Side-chain changes in a minibinder against a Lineus longissimus protein

The target is dihydrofolate reductase-like isoform X1 from Lineus longissimus.

Target sequence: MEGIIQPFSVMVAVCRNRGIGYKGELPWPHFKSDYEYLTATVNRCQPGKQNAIICGRHTWFDTGDGKNNTARYNIVISKTLSSYFSSQAPEGSNYLVPSLHDALVHASNLDYIENIWIFGGEGVYEGAIKHPMCQKIYITRIEADFEADRFFPEFENDYELTDDPAGVLTQVERGVTVKFEVYQRKQKQLL

The starting design is a 65-residue minibinder: MLTPEDVDETDARLAVAFMQSLYRAHLARGGNLASFDRALRARQRSNGVDEALIDQLFDRFDAAQ

The predicted pose of the binder on its target:
């Protein structure tokens, strides 16, 4: 009875050990190549359309100024505060929902949204990659060791590496290899 | 009812950020701080938010201006 949820993708950067965070921040210093790849990828849509970004409350503060990025519509998950601001969505780029499911339904019902992107954090990623409509994982591998206390879940049982994502496979920044990979959901085999 | 015990520091910061966004939209429609305060408090009450939490979040919002 729920509205149809559209296909969506995950965007993530990891260090070795799949680390995604440390004490509320990224484990690594700023990598320009990762930021540029992320920005170009999640902002790409046809004229007259926007992309949606779904993230948890902690990640909200890392997504930048929504006023300066008209190519995306931010949906923030907070169970506690969704009713505090309920039904009010100011024109622009920010909306507050109580769950990942509600975020996906909301984004899927907006006909001007072309692509739905899942940003972290850890719990949002875990829910997203288990969802049957999660089709692709865009993963940037920062090929170095950094301290981390938040991690991207294991995914290779259900997802397989695709060919040549976005035409950029590897860059080197500050002596660190940065690899851009795209995984897609495996098809079930019939026997 | 939503009370101060239901809201941690991260939620409070998020709430203030959203209040600032709503305030900017209110100003763009010709409003002012007084009318924003009255309108938002009324909505918070109708959403079942406890008065102590309403006051706490507005104290934070006011300090951030």
């Amino acid at each position: 009875m729920e509205g149809i949820i559209q296909p969506f993708s995950v965007m993530v950067a990891v260090c070795r050990n799949r680390g995604i965070g440390y004490k509320g921040e990224l484990p690594w210093p700023h990598f320009k190549s990762d930021y540029e790849y992320l920005t170009a990828t999640v902002n790409r849509c046809q004229p007259g359309k926007q992309n949606a970004i779904i993230c948890g409350r902690h990640t909200w503060f890392d997504t930048g100024d929504g006023k300066n990025n008209t190519a995306r519509y931010n949906i923030v998950i907070s169970k506690t505060l969704s009713s505090y601001f309920s039904s009010q969505a100011p024109e622009g780029s920010n909306y507050l929902v109580p769950s990942l499911h509600d975020a996906l339904v909301h984004a899927s019902n907006l006909d001007y949204i072309e692509n739905i992107w899942i940003f972290g954090g850890e719990g949002v990623y875990e829910g997203a990659i288990k969802h049957p409509m999660c089709q692709k994982i865009y993963i940037t591998r920062i090929e170095a060791d950094f301290e981390a206390d938040r991690f991207f879940p294991e995914f290779e049982n259900d997802y397989e590496l695709t060919d040549d994502p976005a035409g950029v496979l590897t860059q080197v920044e500050r002596g660190v290899t940065v690899k851009f990979e795209v995984y897609q959901r495996k098809q079930k085999q019939l026997l | 009812m939503l009370t101060p015990e239901d809201v941690d520091e991260t939620d409070a910061r998020l709430a203030v950020a959203f209040m600032q966004s709503l305030y900017r939209a209110h100003l763009a429609r010709g409003g002012n701080l007084a009318s924003f305060d009255r309108a938002l408090r009324a909505r918070q009450r109708s959403n079942g938010v406890d008065e102590a939490l309403i006051d706490q979040l507005f104290d934070r919002f006011d300090a951030a201006q």

All structures and binding effects here are model predictions, and experiments might show otherwise.

The first step is D8I, a variant we would expect to bind more weakly than its parent, the starting design. Asp8, in the loop before the binder's first helix, forms a salt bridge with the target's Arg57. Isoleucine offers no polar partner for that arginine, which may contribute to the variant's lack of a reliable pose. Asp8 stays.

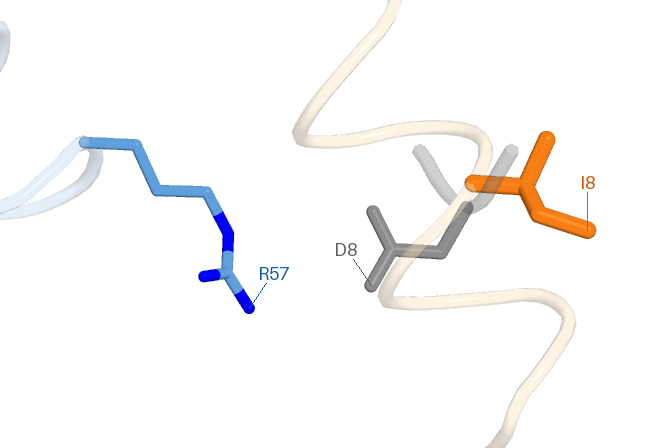
The D8I swap beside the target's Arg57, with the old side chain gray, the new one orange and target residues blue. Throughout, dashed lines are the polar contacts of just the one model drawn; the text goes by what most predictions agree on, which may be fewer bonds.

Once S21N is introduced, binding is expected to stay about level with the parent's. Serine and asparagine alike only graze the target's Asn94 from this position in the first helix, so the larger amide seems to add little. Nearby, the binder's Phe18 gains the target's Tyr95 but loses Trp60, and the binder's Leu14 leaves Arg57. The parent is unchanged.

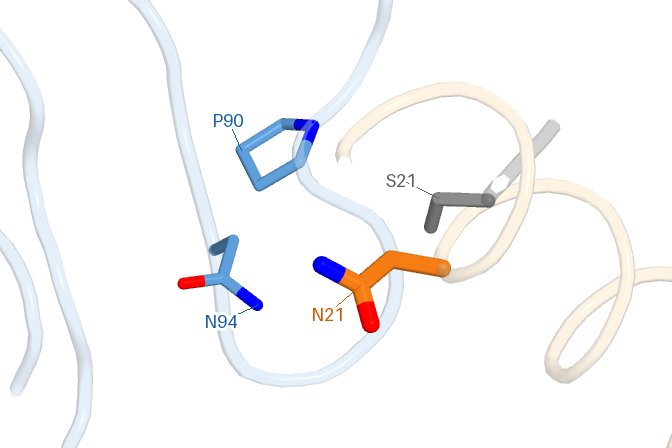
The S21N swap with the target's Pro90 and Asn94.

Should the binder carry F18Y, its predicted affinity rises. Phe18, in the first helix, lies against the target's Trp60, Val76, Phe85, Asn94 and Leu96, and tyrosine keeps only Phe85, Asn94 and Leu96. The binder's Leu2 gains the target's Ser83, while its Asn47 loses a hydrogen bond to Ser86. A hydroxyl might suit this partly polar surface, but the contacts do not explain the gain. This variant becomes the parent.

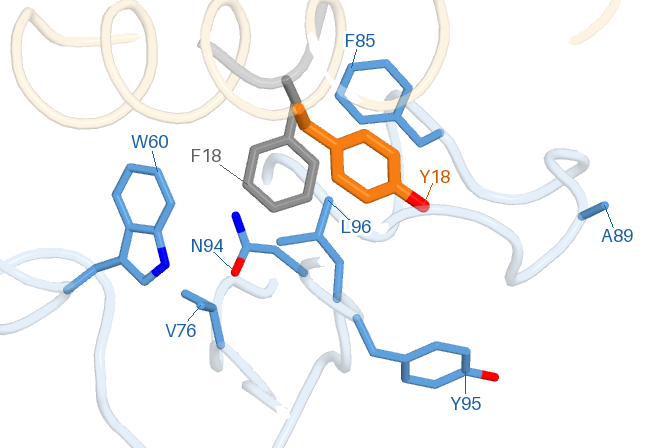
The F18Y swap among the target's Trp60, Val76, Phe85, Asn94 and Leu96.

With D11S installed, the design is modelled as an inferior binder. Asp11, in the first helix, makes a salt bridge with the target's Arg57 and rests against Leu81. The variant cannot be placed with confidence, plausibly because a short, neutral serine replaces neither the charge nor the reach of aspartate. Asp11 is retained.

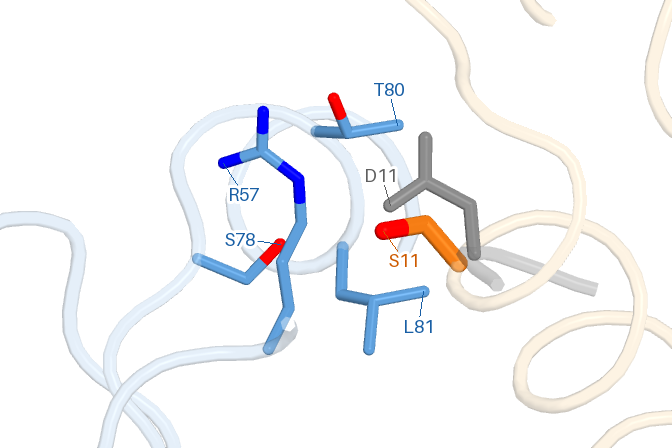
The D11S swap near the target's Arg57, Thr80 and Leu81.

Prediction places the pair Y18H and Q44S below the parent. Tyr18 covers the target's Phe85, Asn94 and Leu96, while Gln44, in the second helix, leans on Tyr84. Both replacements are smaller and may leave hydrophobic surface uncovered, but no dependable pose emerges and neither swap can be singled out. Both are dropped.

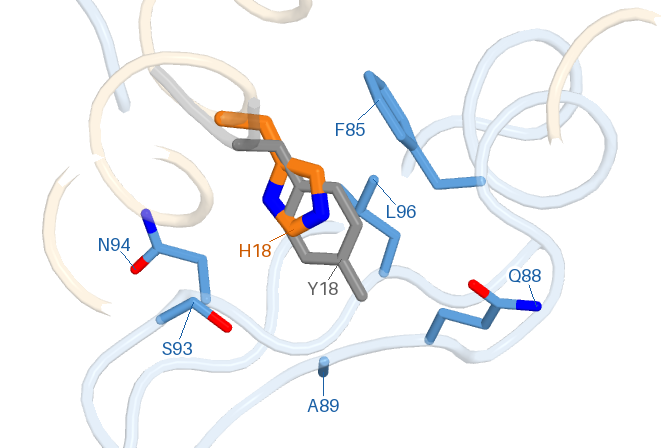
The Y18H swap near the target's Phe85, Asn94 and Leu96.

For the D8E variant, we would expect weaker binding than the parent's. Glutamate keeps the charge with which the binder's Asp8 pairs with the target's Arg57, yet the pose becomes uncertain, as it does with isoleucine. Charge alone is therefore insufficient, and the length of aspartate or its influence on the loop's shape may matter. The parent stands.

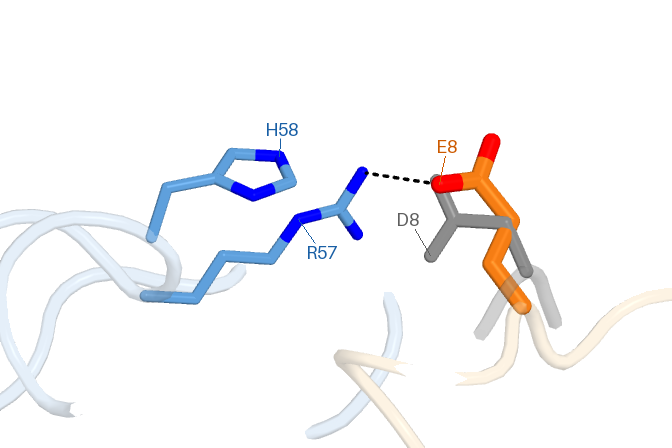
The D8E swap beside the target's Arg57 and His58.

When L2A and L53M are combined, binding is expected to decrease. Leu2, in the opening loop, touches the target's Ser83 and Tyr84, and Leu53, in the third helix, also meets Tyr84. Alanine removes much of one leucine and methionine makes the other more flexible, so either could loosen the hold on that ring. The variant has no trustworthy pose and is set aside.

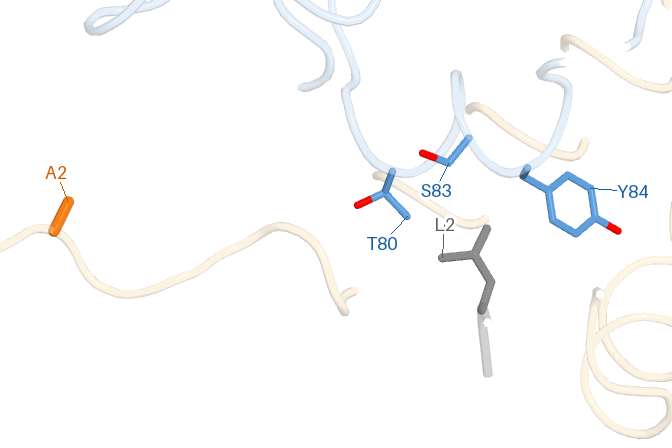
The L2A swap, laid onto the parent's pose, with the target's Thr80, Ser83 and Tyr84.

If the binder carries A15Y and L40F, its computed affinity falls. Ala15, in the first helix, sits against the target's Leu81 and Phe85, whereas Leu40, in the second, only brushes Gln88. A tyrosine may be too large for the space that alanine occupies, but without a convincing pose its effect cannot be separated from that of the phenylalanine. Neither swap is kept.

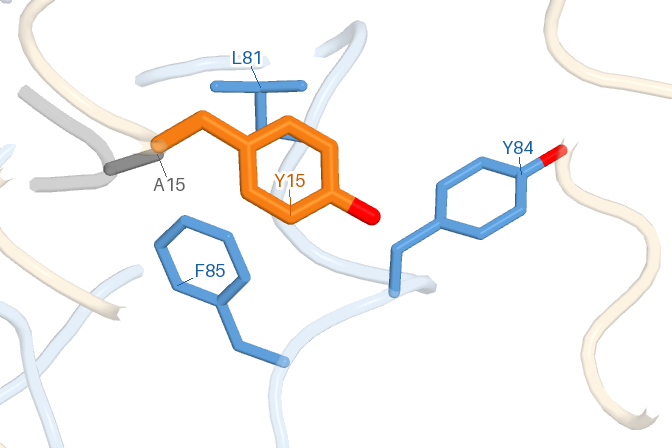
The A15Y swap with the target's Leu81, Tyr84 and Phe85.

With Y18L, S21D and Q44Y installed, the design is predicted to be a far superior binder. The pose shifts. Leu18 keeps the target's Asn94 and Leu96 but gives up Phe85, which Tyr44 now meets in place of the Tyr84 contact made by Gln44. Where Ser21 hardly reached the target, Asp21 lies against Gly92 and hydrogen-bonds to the backbone of Ser93 and Asn94, as suits a carboxylate facing exposed amide groups.

The binder also gains a backbone hydrogen bond from Met1 to the target's Tyr84, and packing of Leu2 on Phe85 and Arg13 on Trp60. Its Asp8 and Thr10 let go of the target's Arg57, and Leu2 leaves Ser83. The new polar anchor and aromatic packing may outweigh these losses, although the credit belongs to the swaps as a set. Together they form the new parent.

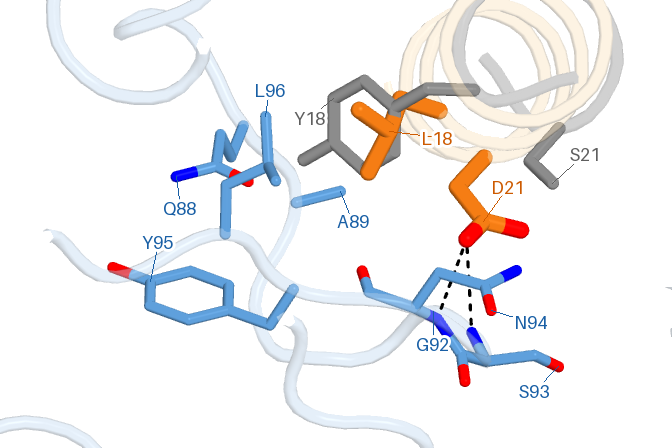
The Y18L and S21D swaps near the target's Gly92, Ser93, Asn94 and Leu96.

The combination of L2I, L18F and N47K is predicted to rank far below the parent. Ile2 holds the target's Tyr84 but loses Phe85, and Phe18 only skims Asn94 and Leu96, where leucine packed. Asn47, in the second helix, hydrogen-bonds to the target's Tyr84 backbone and Ser86, whereas lysine scarcely touches either. The binder's Asp8 regains its salt bridge, but this apparently cannot offset a looser fit at all three positions. The swaps are discarded.

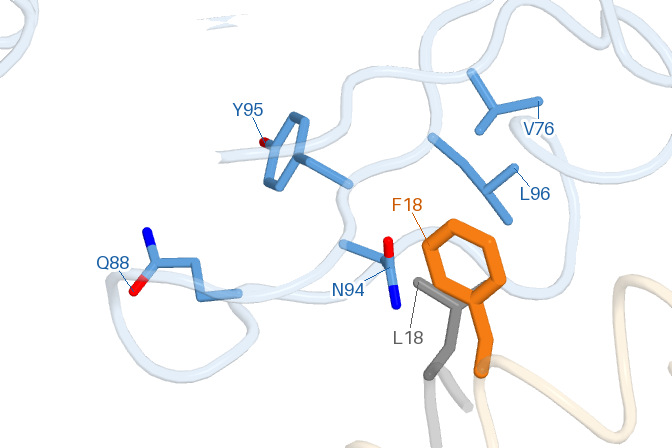
The L18F swap with the target's Val76, Asn94 and Leu96.

For the variant with M1L and A17G, we would expect much weaker binding. At the start of the chain, Leu1 loses the backbone hydrogen bond that Met1 makes to the target's Tyr84. In the first helix, Gly17 lacks the methyl group that Ala17 sets against the target's Trp60, and the binder's Arg13 leaves that ring too. Glycine may also destabilize the helix, though the two swaps are not tested apart. The parent remains.

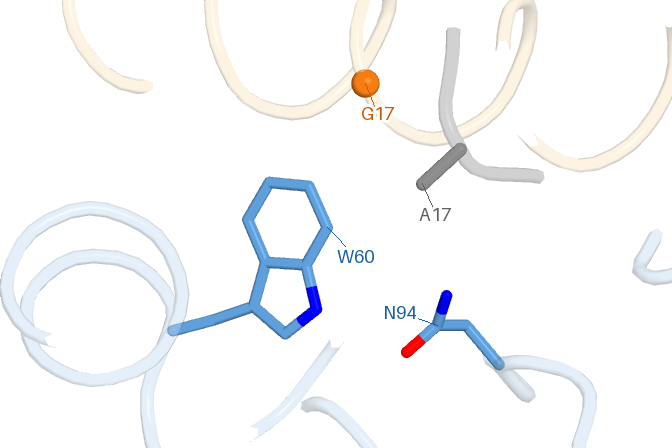
The A17G swap beside the target's Trp60 and Asn94.

Once A15V and R24I are made, both in the first helix, binding is expected to increase. Valine keeps alanine's contact with the target's Phe85, and the binder's Val49 now reaches that ring as well. Position 24 has no consistent target contact with either side chain. A modest increase in bulk at position 15 may tighten the packing around Phe85, but an indirect contribution from Ile24 cannot be excluded. Both swaps pass into the new parent.

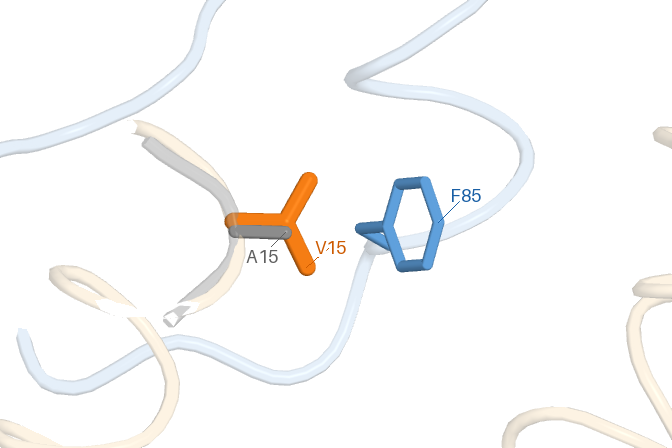
The A15V swap against the target's Phe85.

Should the binder carry R13K, its predicted affinity holds roughly steady. Arginine and lysine both lie against the target's Trp60 from the first helix. Each offers a long aliphatic stem and a positive tip, which probably makes them interchangeable beside this ring. The parent keeps Arg13.

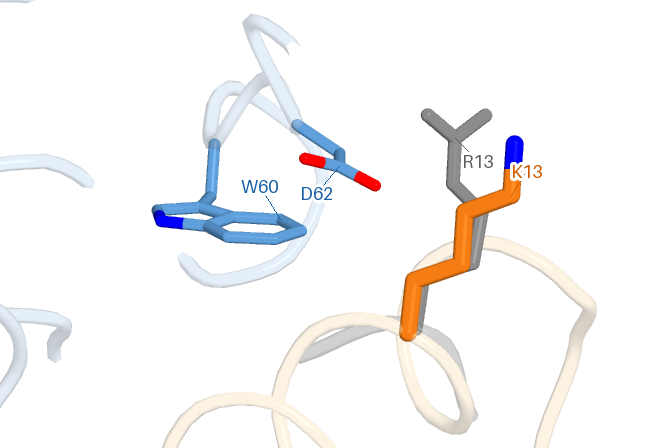
The R13K swap with the target's Trp60 and Asp62.

With D6W installed, the model predicts an inferior binder. This loop position keeps its backbone hydrogen bond to the target's Arg57, and tryptophan adds packing on Thr80, Leu81 and Tyr84. However, the binder's Met1 loses its hydrogen bond to Tyr84 and its Leu2 loses Phe85. The large ring seems to displace the start of the chain, costing more than it brings. Asp6 stays.

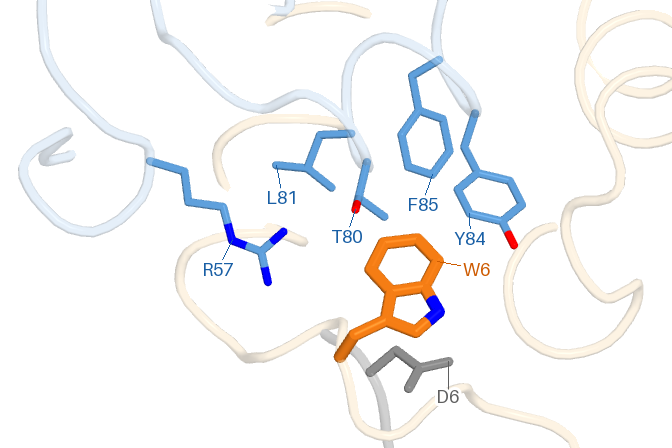
The D6W swap among the target's Arg57, Thr80, Leu81, Tyr84 and Phe85.

Modelling puts D21S with A28R far below the parent. Ser21 still touches the target's Gly92 but lacks aspartate's hydrogen bond to the Ser93 backbone. Further along the first helix, Arg28 only brushes the target's Glu91, where alanine had no lasting contact. The binder's Met1 and Asp8 also lose hydrogen bonds to Tyr84 and His58. Loss of the aspartate anchor is a likely cause, though it is not isolated. Neither swap is carried forward.

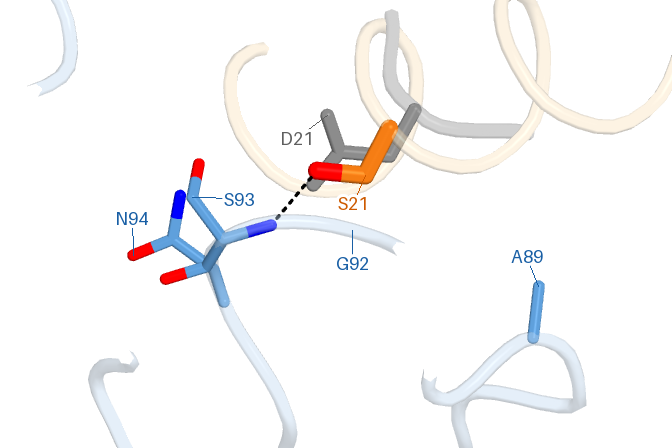
The D21S swap beside the target's Ala89, Gly92, Ser93 and Asn94.

For the variant combining D21R, A25G and V49S, we would expect far weaker binding. Arginine is poorly suited to replace the binder's Asp21 as a hydrogen-bond acceptor at the target's Ser93 backbone. Glycine may weaken the first helix where Ala25 skirts the target's Ala89 and Glu91, and serine removes the hydrophobic surface that the loop residue Val49 presents to Tyr84 and Phe85. Any of these could account for the unresolved pose, and the parent is kept.

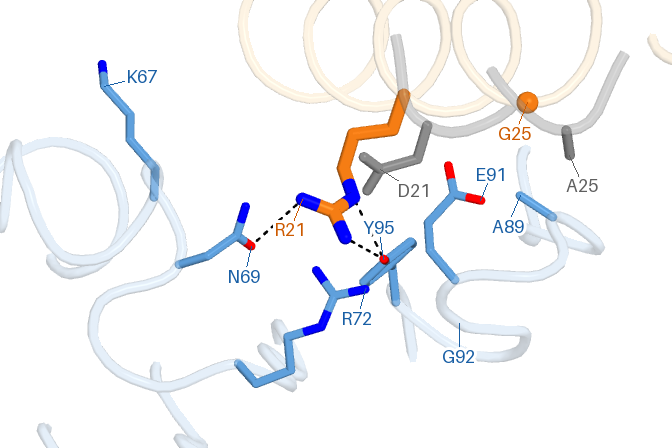
The D21R and A25G swaps near the target's Ala89, Glu91 and Gly92.

When L22A is introduced, binding is expected to decrease. Leu22 extends from the first helix across the target's Ser87, Gln88 and Ala89, while alanine makes only a glancing contact with Ala89. The binder's Arg43 picks up Ser87, and its Asp8 loses the hydrogen bond to His58. This single swap suggests that leucine's bulk is needed to cover the target's loop, and Leu22 is retained.

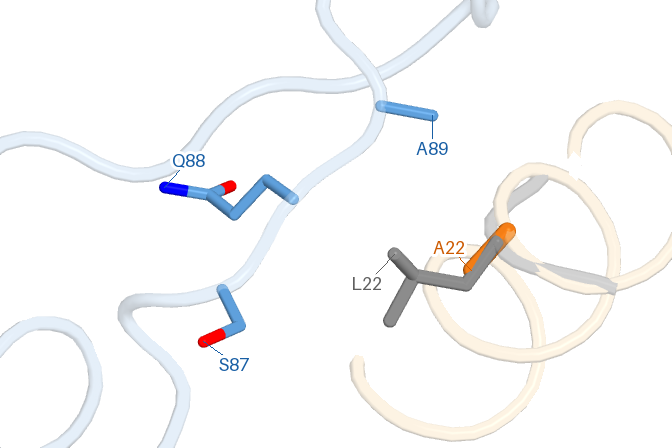
The L22A swap with the target's Ser87, Gln88 and Ala89.

The best design overall differs from the start by A15V, F18L, S21D, R24I and Q44Y. It is predicted to bind far better, and its interface is modelled with confidence.

Final sequence: MLTPEDVDETDARLVVALMQDLYIAHLARGGNLASFDRALRARYRSNGVDEALIDQLFDRFDAAQ

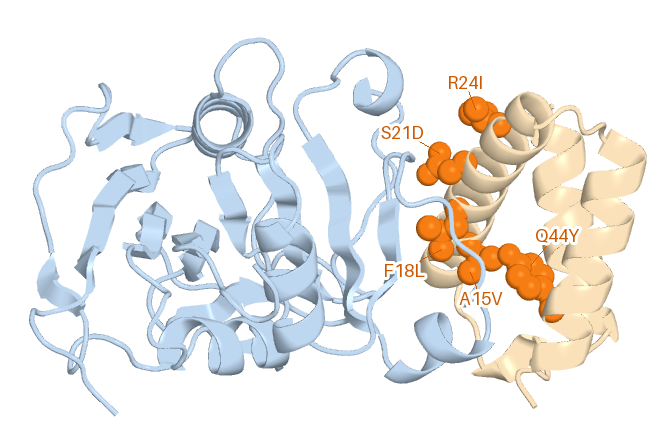
The final complex, with the target pale blue, the binder pale orange and side chains that differ from the start as orange spheres.

The predictions favor a binder that surrounds the target's Tyr84 and Phe85 with hydrophobic side chains, here Leu2, Val15, Tyr44, Val49 and Leu57. Along the binder's first helix, they favor Ala17 and either arginine or lysine at position 13 against the target's Trp60, Leu18 against Asn94 and Leu96, and Leu22 across the loop from Ser87 to Ala89. The preferred polar anchors are short: Asp11 for the target's Arg57, Asp8 for His58, Asp21 for the Ser93 backbone, and Asn47 for the Tyr84 backbone and Ser86.

The predictions disfavor replacing the binder's Asp8, even with glutamate, shortening Asp11 or Leu22, and placing tryptophan at position 6. Less firmly, since these swaps come in groups, they argue against tyrosine at position 15, glycine in the first helix, and the loss of Asp21 or Asn47. Added bulk appears useful only where it leaves the neighboring contacts in place.